Antibody variants against a Bacillota anti-sigma factor antagonist

This site on an anti-sigma factor antagonist from Bacillota poses a problem of mixed chemistry. Its helices set lysine, arginine and histidine among serines and nonpolar side chains, while the adjoining loops are acidic. A binder must cover the nonpolar surface and still compensate the polar groups it takes out of water.

Target sequence: MQMNMTSFLQDKRLTIALKGEIDHHSAKDTMRIIGNKIDIYLPMVCVLDFRDVTFMDSSGIAIVIHAIRRMRELRGVVRVENVPPQPMKVLKASGMERIVVIEERSMAHEV

Starting antibody Fv: VH: QVQLQQSGPRLVRPSQTLSLTCAISGDSVTTSDISWNWIRQSPSRGLEWLGYTYYSRRWYNDYAVSVKSRITVNPDTSRNQFTLQLNSVTPEDTALYYCARAGDPWFFDYWGQGTLVTVSS VL: QSALTQPASVSGSPGQSITISCTGTSSDIGAYDLVSWYQQHPDKAPKVLLYYVDIRPSGVSSRFSGSKSGNTASLTISGLQAEDQADYHCSSPAEDDSMVFGGGTKLTVL

This is the structural model for those sequences.
């Protein structure tokens, strides 16, 4: 399954929904597109929505770091939300929780 | 501890094929998230990435444009190693050749000891 | 594939800070935050010092720090020591899926 992205802007909150597999072959294009959307919309909050991410290797860390650095230039923040178990393992193993808000995908959040 | 041990000939004549081997210990050539790379170094061009083999549910390869028509990088899972084959070499292929692991695909965290290959008649 | 531009040499005295620049294009350093730096002593293989612009692997001294602005990355070595005398190389992926290296910088500690 190819990596797909959709995005939604409300006020100064840009949400980028990632769907499919994040790996070595998809990561660079994903970073470029995310950077371009941030540069176009100039948001104060960028949410990376992982709900439909089915697989992630360590290249997914570069995606999150890229968003953080681009948002830092705007004095904005990044949130990583709706993270399934497998991508959560990758993010935790890298120590990303020390530098970005990460929220697990949970049934409780859907109420 | 990951270690990469290189072997192969140090002298190759023009038009022949350069073949090098990189044996892996402390890791597996089939480990997901890991690419296995060849990089060479010469005084005139510095460090130059040549290509990799990479396993993620199937095998992938990618090669530098400058050598793409002449290069093959293959895994050998039974011996836990990977190889470089560079066809039709010229004296411009004279260099110190390194194999390298990229445990994250964007940087090289372990390197072999290097093999100086001279291409001359 | 294009090389990244580094100064051929830099020098400093023990205890000083020095900075090595690495300039690329919008298609490599400017496109991503994936710059890495390698230290290479004579007759040794390169060893990674920094990745993702400024992240240090375990075991690398905090005297090494990195930054990036636009198409230029920088490696800073503070508290310069004799063992820092080596060649330093920068690297970045490019949009054409290649990995590009700088030409290398020879650091001399006087």

All structures and binding outcomes here are computed predictions, not measurements. Binder residues are marked VH or VL, unmarked residues belong to the target, and numbering is sequential along each chain. Each mutant is compared with the parent sequence, meaning the best design up to that point.

1. VL A31 in CDR-L1 only grazes H66. Could you say whether VL A31L is predicted to favor binding? Result: No, it is strongly unfavorable. The mutant has no reliable modelled placement on the target. Leucine may need more room than this position offers.

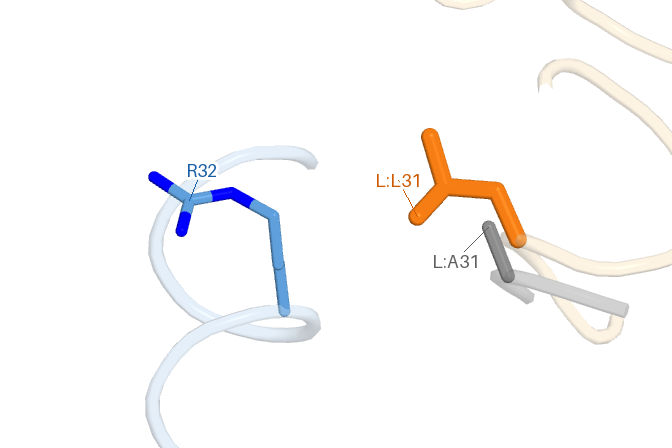
VL A31L is shown with target R32, with the old side chain gray, the new one orange and the target blue. Each close-up shows one of several predicted models, with close polar atoms joined by dashes; the text goes by what most predictions agree on, which may be fewer bonds.

2. VH Y54 in CDR-H2 rests against H24 and hydrogen-bonds to D57. Is VH Y54M a predicted gain-of-affinity edit? Result: No, predicted affinity falls sharply. No dependable bound arrangement emerges, so the cause is uncertain, though a side chain without a hydroxyl may suit this polar patch poorly.

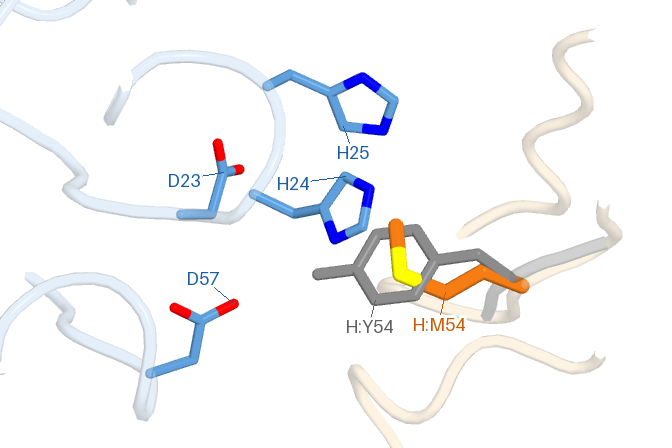
VH Y54M is laid onto the parent's pose beside target D23, H24, H25 and D57.

3. In CDR-H3, VH P105 contacts H24 and S59, and VH W106 contacts A27, K28, S59 and A62. In CDR-L2, VL V53 hardly reaches R69. Are VH P105Y, VH W106Y and VL V53D together expected to increase affinity? Result: Yes, a large increase is expected, and this mutant becomes the parent sequence. VH Y105 lies against H24 and D57, VH Y106 hydrogen-bonds to H24 and contacts S59 and A62, and VL D53 forms a salt bridge with R69. VH D33 and VH D104 now engage S58, while VH Y54 loses its bond to D57 and VL D97 its salt bridge to K28. Added aromatic packing and charge pairing plausibly help, but no single edit can take the credit.

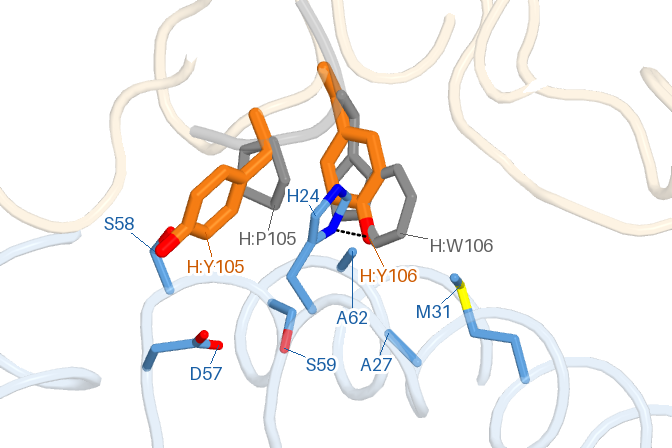
VH P105Y and VH W106Y are shown with target H24, D57, S59 and A62.

4. VH D33 in CDR-H1 hydrogen-bonds to the side chain and backbone of S58, close to the like charge of D57. In the model, does VH D33G tighten or loosen the complex? Result: It loosens the modelled complex greatly. Glycine scarcely reaches either residue, and VH Y60 leaves H25. The bonds to S58 probably outweigh any repulsion from D57.

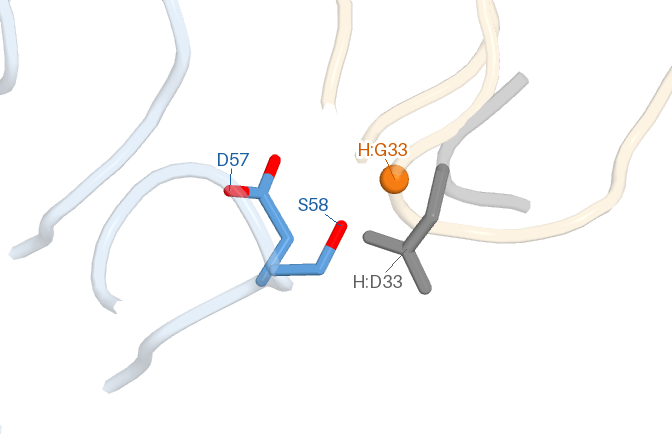
VH D33G is shown with target D57 and S58.

5. VH Y105 lies against H24 and D57. Is VH Y105L predicted to be favorable for binding? Result: No, unfavorable. Leucine only brushes S59, and neighboring VH Y106 loses its hold on H24. Tyrosine may both cover this polar surface and help position the loop.

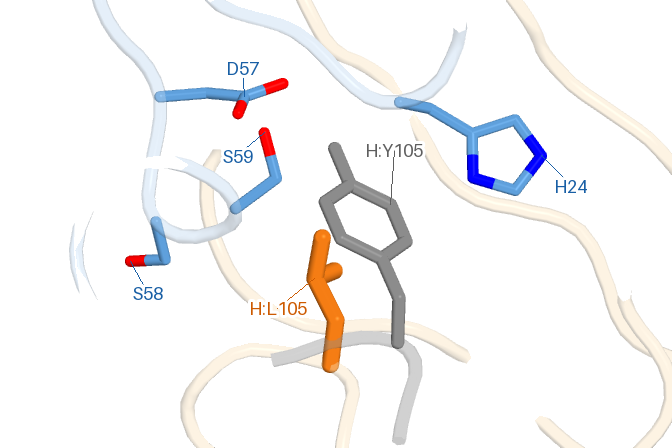
VH Y105L is shown with target H24, D57, S58 and S59.

6. In CDR-L1, VL Y32 contacts K28 and M31, and VL L34 contacts M31. In CDR-L3, VL E95 forms a salt bridge with R32. Do VL Y32L, VL L34M and VL E95D give a predicted gain in affinity? Result: No, predicted affinity drops steeply. The binder cannot be placed with confidence. Disturbed packing around M31 or a shorter reach toward R32 could be responsible, but the edits are not separated.

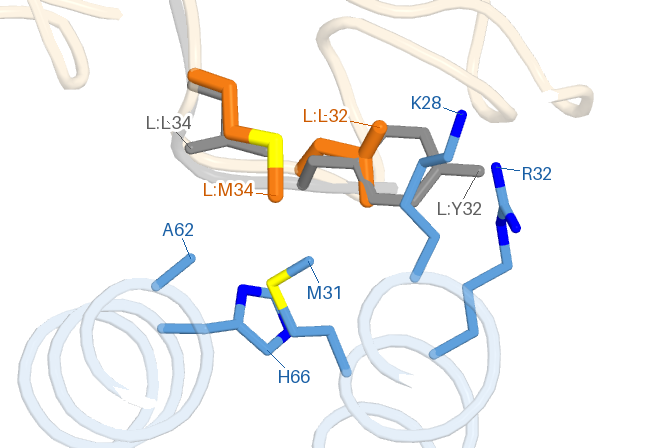
VL Y32L and VL L34M are shown with target K28, M31 and R32.

7. VH D104 in CDR-H3 sits against S58. Is VH D104P expected to increase affinity? Result: No, a large decrease is expected. Proline contacts S58 and S59, but H24 loses its hydrogen bonds with VH Y52 and VH Y106 and its packing with VH Y105. Proline's constrained backbone may reshape the loop, and losing aspartate may itself matter.

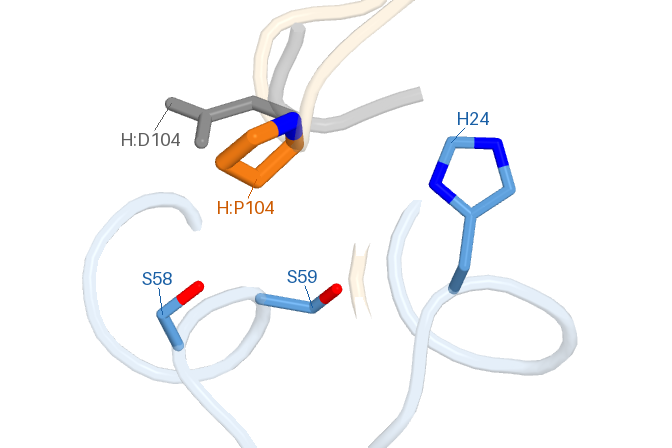
VH D104P is shown with target H24, S58 and S59, with the old binder laid onto the new pose.

8. VH Y106 hydrogen-bonds to H24 and lies against H24, S59 and A62. Does VH Y106W tighten or loosen the modelled complex? Result: It tightens the modelled complex, and this mutant becomes the parent sequence. Tryptophan, the starting residue here, now contacts H24 and K28. Its broader ring may span the histidine and the lysine's hydrocarbon stem well enough to offset the lost hydrogen bond.

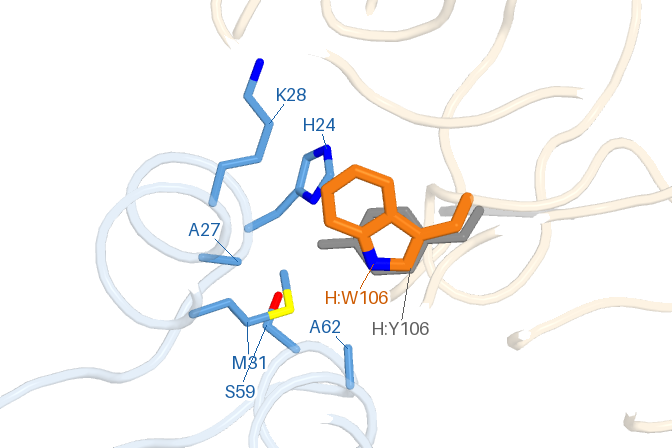
VH Y106W is shown with target H24, K28, S59 and A62.

9. VH Y54 contacts H24 and hydrogen-bonds to the H25 backbone, VH W106 contacts H24 and K28, and VL P93 in CDR-L3 grazes K28. Are VH Y54S, VH W106F and VL P93D together predicted to favor binding? Result: They are about neutral, and the parent sequence stays. VH S54 hardly reaches H24, VH F106 lies on S59 and A62, and VL D93 forms a salt bridge with K28. The new charge pair may balance lost packing, including that of CDR-L1 on M31 and R32.

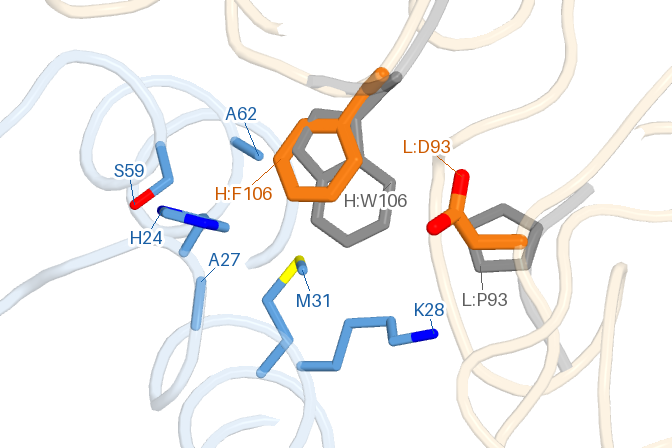
VH W106F and VL P93D are shown with target H24, K28, S59 and A62.

10. VH Y105 contacts H24 and hydrogen-bonds to D57, VH W106 contacts H24 and K28, and VL Y32 covers K28, M31 and R32. Do VH Y105F, VH W106Y and VL Y32F give a predicted gain in affinity? Result: No, predicted affinity is greatly reduced. VH F105 touches H24 and D57 without the hydrogen bond, VH Y106 resumes its earlier contacts, and VL F32 loses R32. Undoing the edit of mutant 8 probably contributes, and the missing hydroxyls may add to the cost.

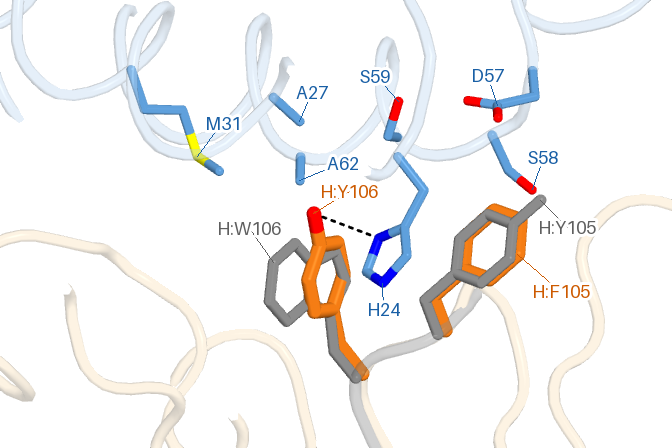
VH Y105F and VH W106Y are shown with target H24, D57, S59 and A62.

11. VH D104 still rests on S58. Is VH D104S expected to increase affinity? Result: No, a decrease is expected. Serine only skims S58, and VL packing on R32 and I61 is lost, although VH W106 gains A27 and M31. Serine may be too short to replace aspartate here.

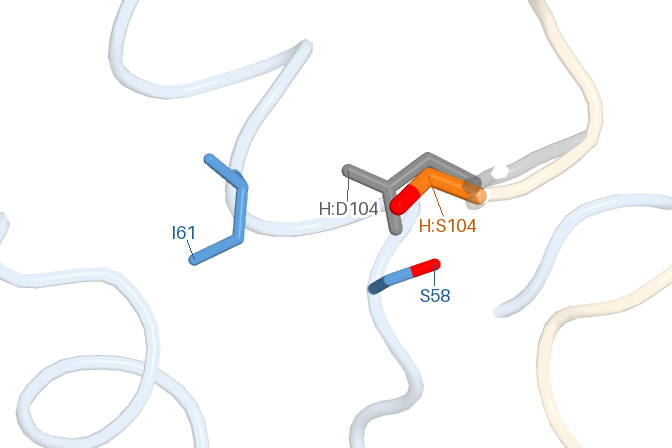
VH D104S is shown with target S58 and I61.

12. VL P93 makes only glancing contact with K28. Does VL P93W tighten or loosen the modelled complex? Result: It loosens the modelled complex. Tryptophan engages K28 no better, and despite gains elsewhere, CDR-L1 loses packing on M31 and R32. The added bulk may displace that loop.

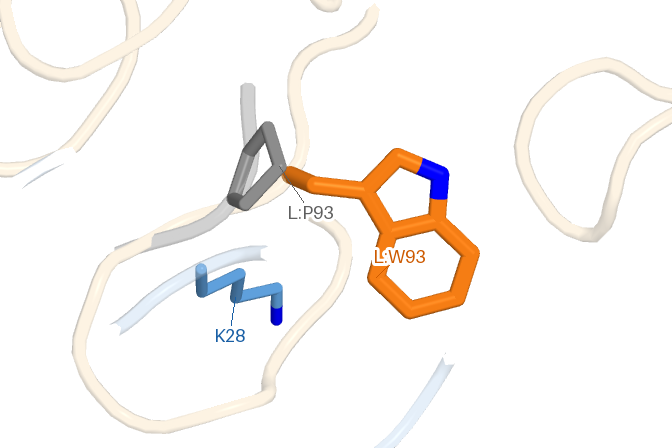
VL P93W is shown with target K28.

13. VL D97 in CDR-L3 hydrogen-bonds through its backbone to K28. Would VL D97Y be a favorable change for predicted binding? Result: No, unfavorable. Tyrosine loses the bond and only brushes K28. An acidic residue may help keep this loop near the lysine.

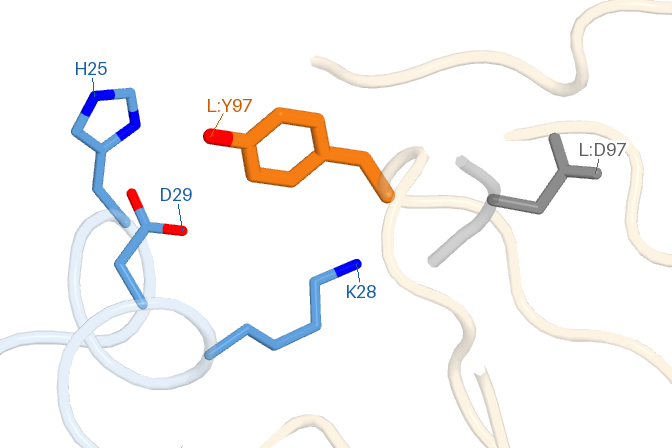
VL D97Y is shown with target H25, K28 and D29.

14. VH Y54 lies on H24 and hydrogen-bonds to the H25 backbone. Is VH Y54S alone a predicted gain-of-affinity edit? Result: No, predicted affinity is about unchanged, and the parent sequence stays. Serine makes little contact with H24, but VH Y105 gains S59, and VH W106 contacts A27 and bonds to the S59 backbone. These CDR-H3 adjustments may compensate for the missing ring.

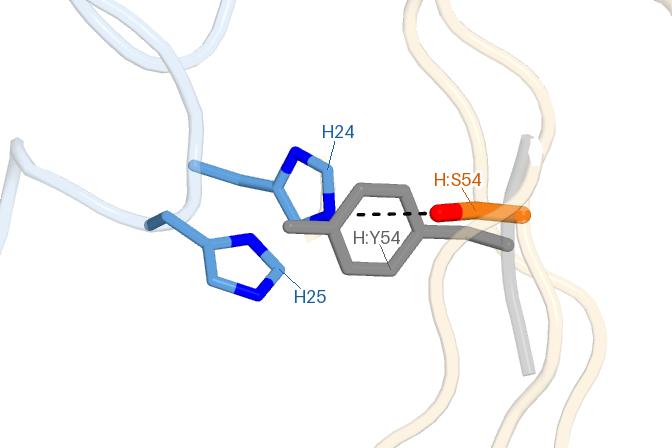
VH Y54S is shown with target H24 and H25.

15. VL D97 holds K28 through a backbone hydrogen bond. Is VL D97E expected to increase affinity? Result: No, essentially no change is expected, and the parent sequence stays. Glutamate keeps both the bond and the charge, which suggests that the acid's length matters little.

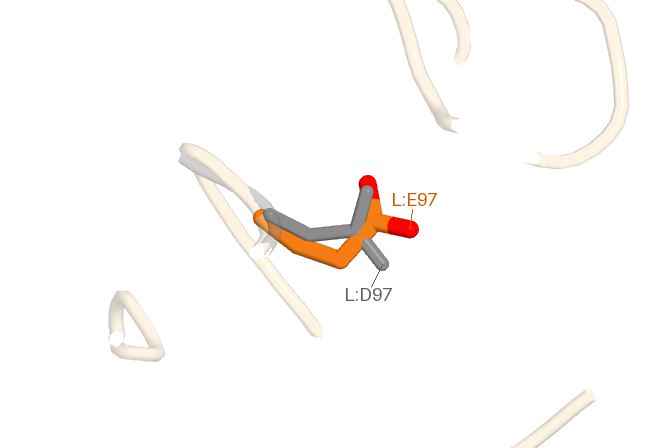
VL D97E is shown with no target residue close enough to be drawn.

16. VH D104 contacts S58. Does VH D104T tighten or loosen the modelled complex? Result: It loosens the modelled complex greatly. Threonine hardly reaches S58, and the other contacts shift as they do with serine. Its branched side chain may strain the loop, but the contacts do not explain the larger penalty.

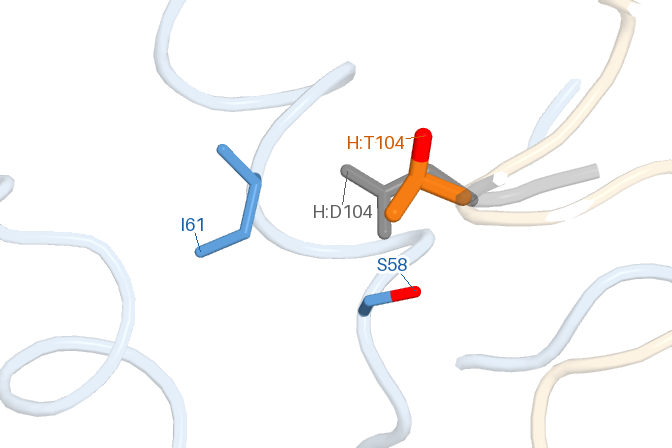
VH D104T is shown with target S58 and I61.

17. VH Y54 rests on H24 and bonds to the H25 backbone. Could you say whether VH Y54F is predicted to favor binding? Result: No, it is strongly unfavorable. Phenylalanine stays on H24 but loses the hydrogen bond. Since serine is tolerated and methionine, in the starting design, is not, nonpolar bulk without a hydroxyl may be the liability.

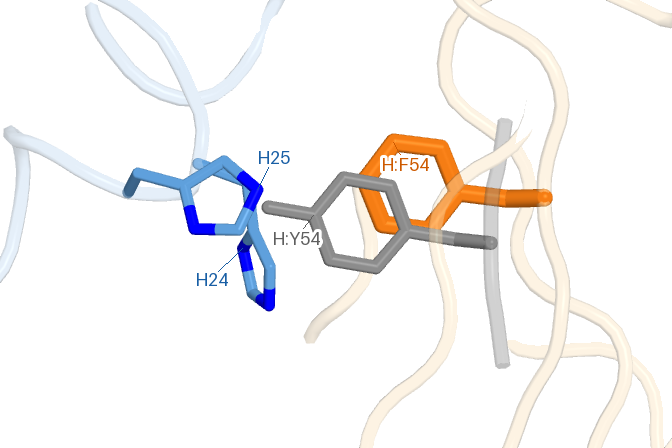
VH Y54F is shown with target H24 and H25.

The best design overall is mutant 8. It differs from the start by VH P105Y and VL V53D, has a confidently modelled interface, and is predicted to bind far better.

Final sequence: VH: QVQLQQSGPRLVRPSQTLSLTCAISGDSVTTSDISWNWIRQSPSRGLEWLGYTYYSRRWYNDYAVSVKSRITVNPDTSRNQFTLQLNSVTPEDTALYYCARAGDYWFFDYWGQGTLVTVSS VL: QSALTQPASVSGSPGQSITISCTGTSSDIGAYDLVSWYQQHPDKAPKVLLYYDDIRPSGVSSRFSGSKSGNTASLTISGLQAEDQADYHCSSPAEDDSMVFGGGTKLTVL

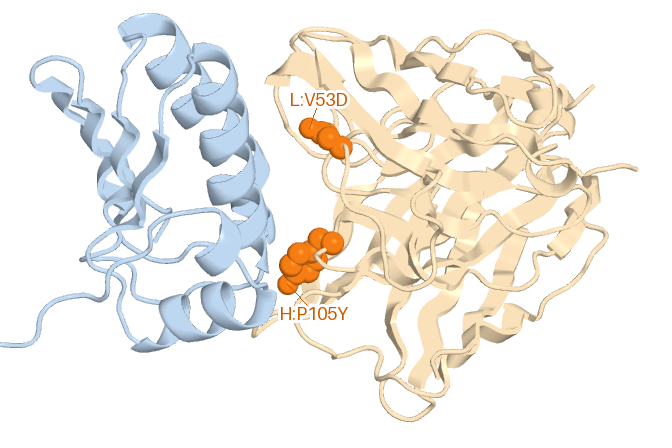
The whole final complex is shown with the target pale blue, the binder pale orange and the side chains that differ from the start as orange spheres.

Around target H24, the predictions favor aromatic side chains: tyrosine at VH 105, which also bonds to D57, and tryptophan at VH 106, which extends to K28. Beside S58 they favor aspartate at VH 33 and VH 104. VH 54 accepts tyrosine or serine.

Along the target's basic residues, the favored design presents acids: VL D53 and VL D54 to R69, VL E95 to R32, and aspartate or equally glutamate at VL 97 near K28. VL Y32 and VL L34 cover M31. Of these VL positions, only 97 is tested on its own.

The predictions disfavor phenylalanine or methionine at VH 54, glycine at VH 33, leucine at VH 105, and proline, serine or threonine at VH 104. They also count against large nonpolar or aromatic side chains at VL 31, VL 93 and VL 97.